User: The target is a toxin from an uncultured bacterium, possibly a single domain of it: MKYLDWDEKKNQKLISERGISFEEIKVAMESGKILDNFDHSNQTHYPGQKIMAVEINGYVYLVPYVEEKKKYFLKTIIPSRKATKKYLRR

The starting binder is a nanobody, numbered sequentially along its chain: QVQLVESGGGLVQPGGSLRLSCVDSRSILSGSTMNWYRQAPGKERELVAALTIYDSAEYADSVKGRFTISRDNAKNTVYLQMRDLKPEDTAVYYCNLFNLDSFKLAPWGQGTQVTVSS

Where do they meet?

Model: The nanobody covers target residues M29 to N37, which run from a helix through a loop into a strand. Its CDR3 also reaches target M1, L4, M52, Y65 and Y72, while its framework approaches target L88 to R90. All structures and binding effects here are a model's predictions, not measurements. Each trial is compared with the template, the best design so far.

User: Does F103I make the nanobody a worse binder than the starting template?

Model: Yes, it is predicted to bind worse. Binder F103, in CDR3, sits among target L4, M29, M52, Y65 and Y72, and its backbone hydrogen-bonds to target N37. With isoleucine, the model finds no reliable binding arrangement. Isoleucine is hydrophobic too, but probably cannot fill this pocket as a flat ring does.

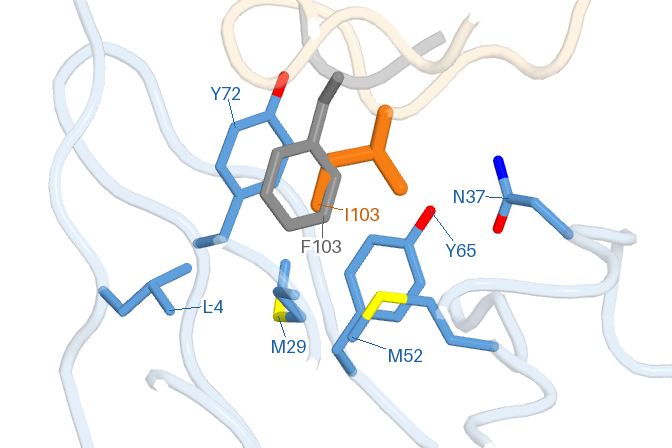
F103I beside target L4, M29, N37, M52, Y65 and Y72, with the old side chain gray, the new one orange and target residues blue. Only one of the repeated predictions is pictured each time, with dashes for its possible hydrogen bonds; the text goes by what most predictions agree on, which may be fewer bonds.

User: True or false: T33L with L105R changes binding very little.

Model: False; predicted binding deteriorates. Binder T33, in CDR1, rests against target E30 and G32, and binder L105, in CDR3, against target D36. Arginine could in principle pair with that aspartate, but the variant's placement is uncertain. Either substitution could be responsible.

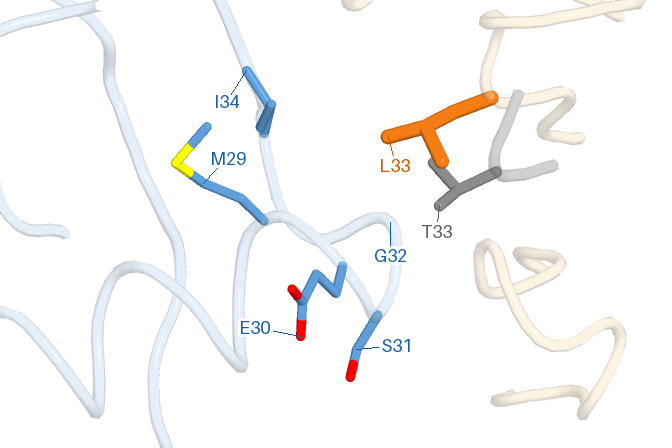
T33L beside target M29, E30, S31, G32 and I34.

User: Would the F103V variant outcompete the template for the target?

Model: No, it is expected to lose. Valine is smaller still than isoleucine, and the model cannot settle on a complex. It probably leaves much of the pocket between target L4, M29 and the tyrosines empty.

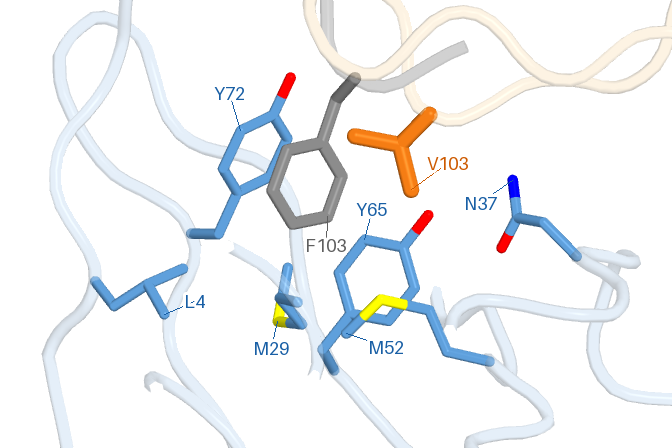
F103V beside target L4, M29, N37, M52, Y65 and Y72.

User: Is the variant with L100K and F103S a stronger binder?

Model: No, it is computed to be weaker. Binder L100, in CDR3, touches target E30, so lysine might offer a complementary charge, but no dependable pose emerges. Given the earlier trials, losing the F103 ring could be explanation enough, though neither substitution is isolated.

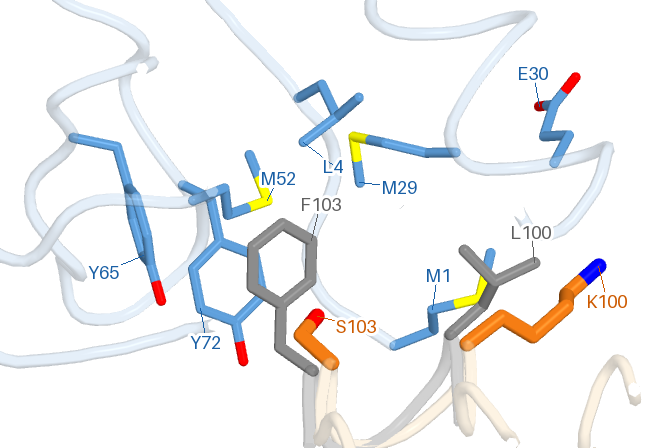
L100K and F103S, laid onto the template's pose, beside target M1, L4, M29, E30, M52, Y65 and Y72.

User: Is the F103K variant predicted to bind more strongly?

Model: No, it appears to bind more weakly, and its position on the target is unresolved. Lysine has length but no ring, and burying its charge among methionines and a leucine is likely to be costly.

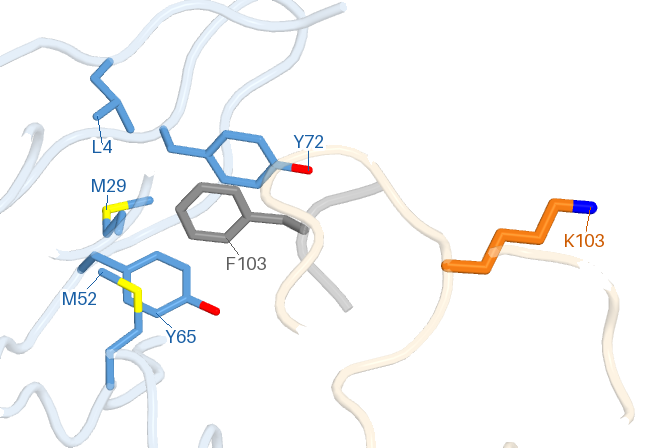
F103K, laid onto the template's pose, beside target L4, M29, M52, Y65 and Y72.

User: Does the F98L variant bind less or more avidly than the template?

Model: Less avidly, by the prediction. Binder F98, also in CDR3, lies against target M29 and I34. Leucine keeps the hydrophobic character, yet the model no longer places the nanobody with confidence. The ring's size and shape may matter here too.

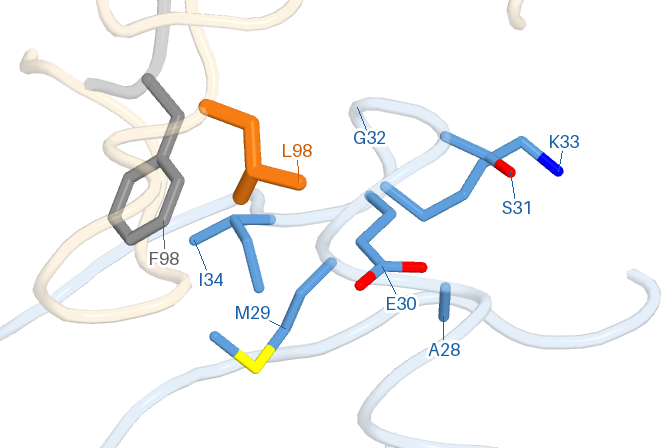
F98L, laid onto the template's pose, beside target A28 through I34.

User: Is the binder worse after F98H with L105Y?

Model: Yes, it is modelled as worse, with no trustworthy complex. Histidine brings a smaller, more polar ring to target M29 and I34, while tyrosine adds bulk near target D36. Either might disturb the fit.

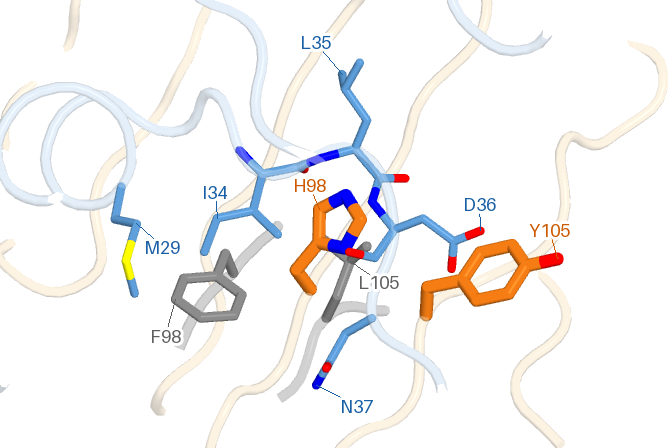
F98H and L105Y beside target M29, I34, L35, D36 and N37.

User: True or false: T33V with S56T changes binding very little.

Model: True, as predicted. Valine has nearly threonine's shape, keeps the contacts with target E30 and G32, and adds target S31. Binder position 56, in CDR2, has no lasting target contact either way. The T33 hydroxyl seems dispensable, but the template stays unchanged.

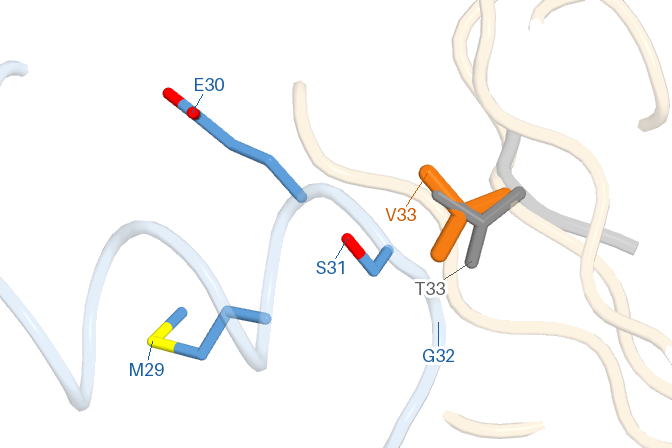
T33V beside target M29, E30, S31 and G32.

User: Would the F98V variant outcompete the template?

Model: No, the prediction is that it would lose. No convincing pose remains, perhaps because valine is too short to cover target M29 and I34 as phenylalanine does.

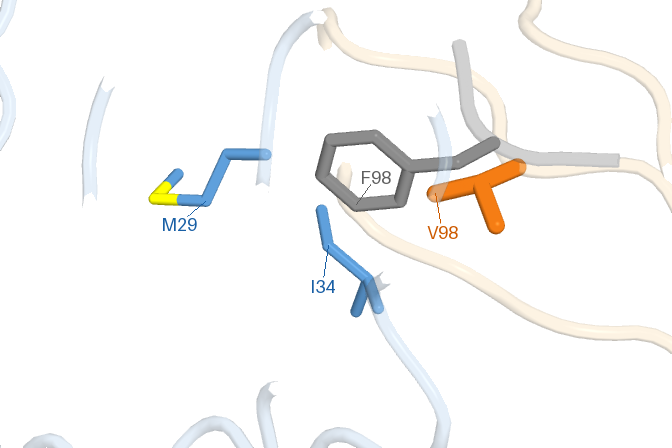
F98V beside target M29 and I34.

User: Is the L100W variant a stronger binder?

Model: Yes, it is predicted to be stronger. Where leucine meets only target E30, tryptophan also spreads over target M1, L4 and M29. Its broad ring probably buries hydrophobic surface that leucine leaves open. Nearby, binder F98 gains contact with target M52, and binder D101 slips away from target M1. This variant becomes the template.

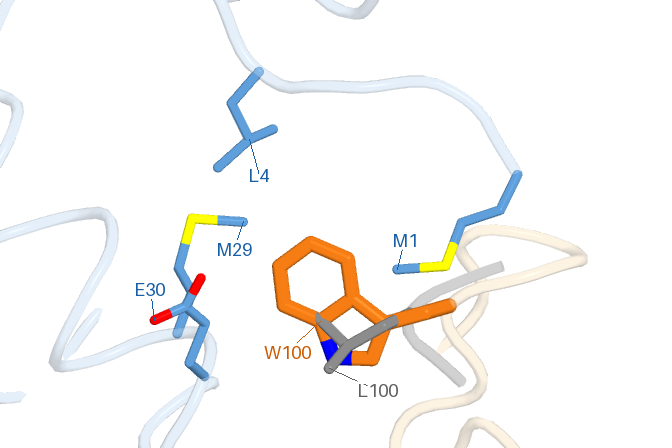
L100W beside target M1, L4, M29 and E30.

User: Is the variant with F98E and D101S predicted to bind more strongly?

Model: No, it appears to bind far more weakly and has no reliable placement. In the template, binder F98 lies against target I34 and M52, whereas binder D101 only grazes target M1. Putting a charge against hydrophobic side chains is the likelier cause, although the pair cannot be separated.

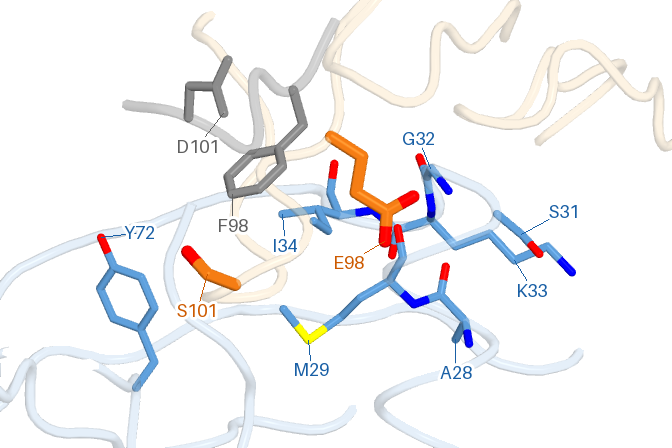
F98E and D101S, laid onto the template's pose, beside target A28, M29, S31, G32, K33, I34 and Y72.

User: Does the I53R variant bind less or more avidly?

Model: More avidly, according to the model. Binder I53, in CDR2, leans on target E30 and shares a backbone hydrogen bond with it. Arginine makes a salt bridge instead, which likely suits this acidic residue better. Binder N35 gains contact with target G32, and binder F98 with target M29. Meanwhile binder T33 loosens from target E30 and G32, and binder T52 from target S31. The template now carries L100W and I53R.

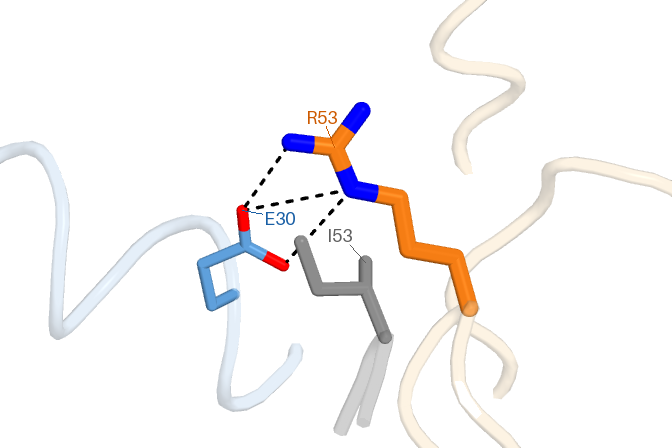
I53R beside target E30.

User: Is the binder worse after T33S?

Model: Yes, it is computed to bind worse. Binder T33 now only brushes target M29 through G32; serine does much the same but misses S31. Binder F98 also loses contact with target M29. These small shifts do not clearly explain the result. Since valine seemed tolerated earlier, a small branched side chain may help support the binder's loops.

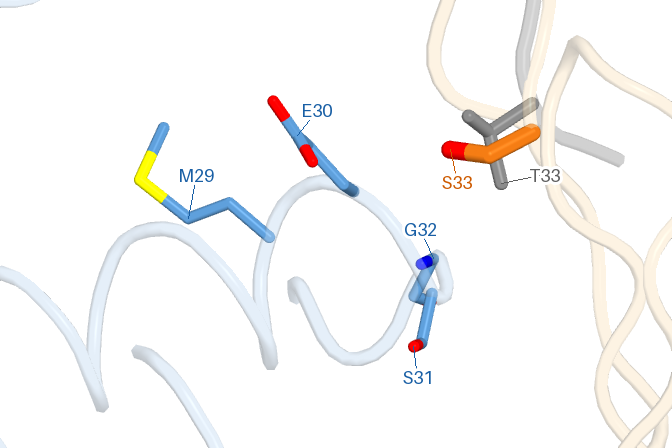
T33S beside target M29, E30, S31 and G32.

User: True or false: N35T with D101E changes binding very little.

Model: False; predicted binding improves. Binder N35, in CDR1, touches target G32 and hydrogen-bonds to its backbone, while threonine keeps only the touch. Binder D101 has no stable contact, and glutamate just skims target M1 and Y72. Binder Y37 loses a hydrogen bond to target E55, and binder F98 loses contact with target M29. The contacts do not account for the gain, and neither substitution can be credited alone. Both join the template.

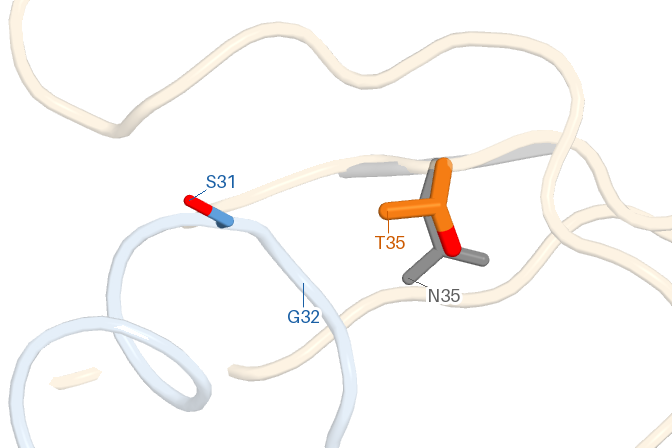
N35T beside target S31 and G32.

User: Would the variant with T33K and F98M outcompete the template?

Model: No, it is expected to lose by a wide margin, and the model cannot position it reliably. A long, charged lysine replaces the threonine beside target M29 through G32, and methionine replaces the ring against target I34. This trial alone cannot divide the blame.

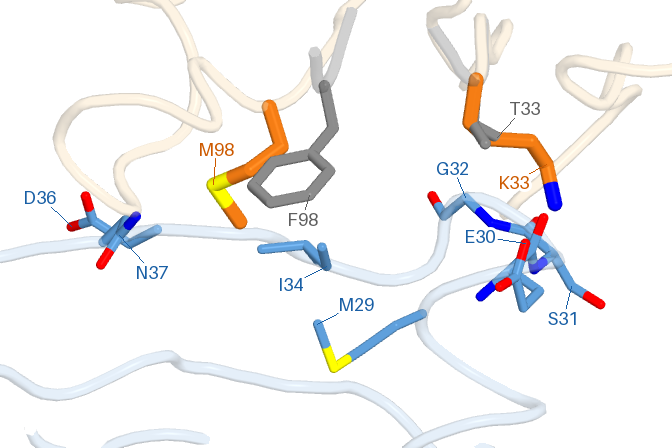
T33K and F98M, laid onto the template's pose, beside target M29, E30, S31, G32, I34, D36 and N37.

User: Is the N96S variant a stronger binder?

Model: No, it is predicted to be far weaker. Binder N96, in CDR3, hydrogen-bonds to the backbone of target I34, while serine makes only a faint contact there. Serine is probably too short to make the bond, which may leave a backbone group without a partner inside the interface.

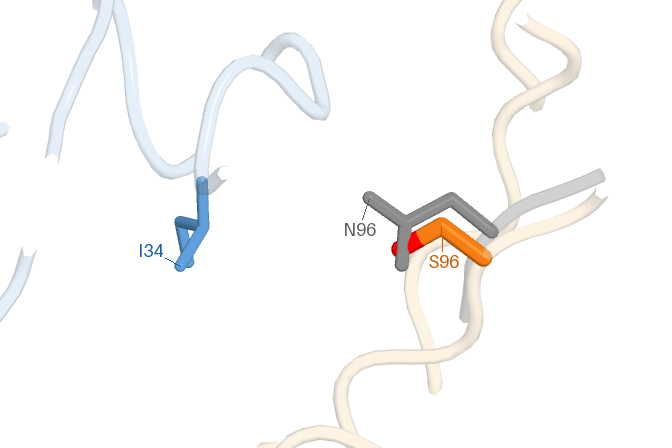
N96S beside target I34.

User: Is the F98M variant predicted to bind more strongly?

Model: No, it appears to bind far more weakly, with no settled pose. Methionine is hydrophobic but flexible, and presumably cannot offer target I34 the rigid face of phenylalanine. F98M thus suffices for a large predicted loss, leaving the effect of T33K unknown.

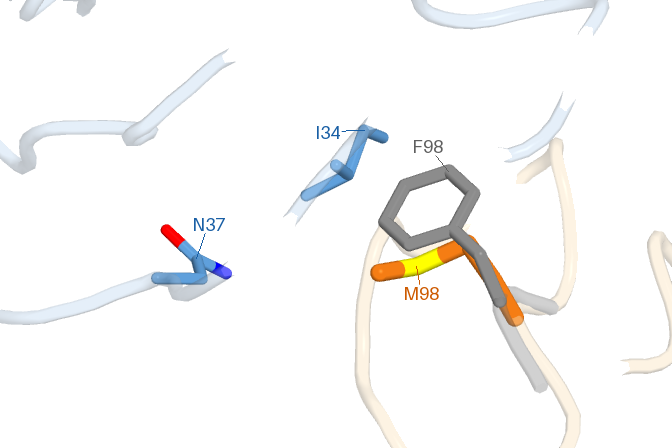
F98M beside target I34 and N37.

User: Which design is best overall?

Model: The template carrying N35T, I53R, L100W and D101E. It is predicted to bind far better than the starting nanobody, with a confidently modelled interface.

Its sequence is: QVQLVESGGGLVQPGGSLRLSCVDSRSILSGSTMTWYRQAPGKERELVAALTRYDSAEYADSVKGRFTISRDNAKNTVYLQMRDLKPEDTAVYYCNLFNWESFKLAPWGQGTQVTVSS

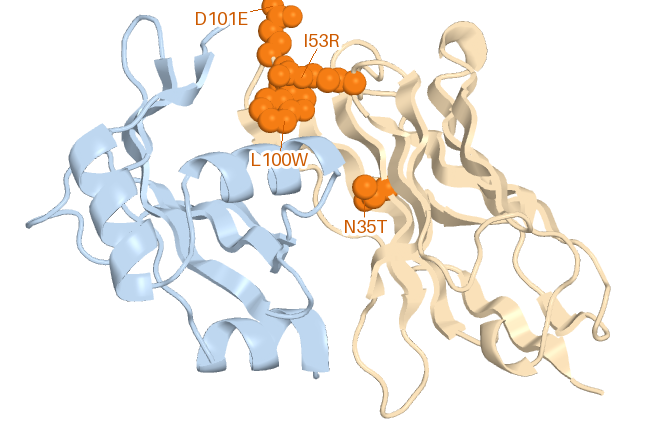
The whole final complex, with the target pale blue, the binder pale orange and the side chains that differ from the start as orange spheres.

User: What does this target want from a binder?

Model: The predictions favor large aromatic side chains in CDR3. Binder F103 fills the pocket of target L4, M29, M52, Y65 and Y72, binder F98 covers target I34, and binder W100 spreads over target M1, M29 and E30.

They also favor well-placed polar partners: arginine at binder 53 for target E30, and asparagine at binder 96 for the backbone of target I34. A small branched residue seems to suit binder 33, while T35 and E101 are supported only as a pair. Binder L105, against target I34 to D36, is never changed alone. Framework residues Y37 and W108 hydrogen-bond to the backbones of target G32 and L35, and binder E44 forms a salt bridge with target R89, but these go untested.

The predictions argue against serine at binder 33 or 96, and against replacing F98 or F103 with smaller, more flexible or charged side chains. At those two positions, hydrophobicity alone does not appear to be enough.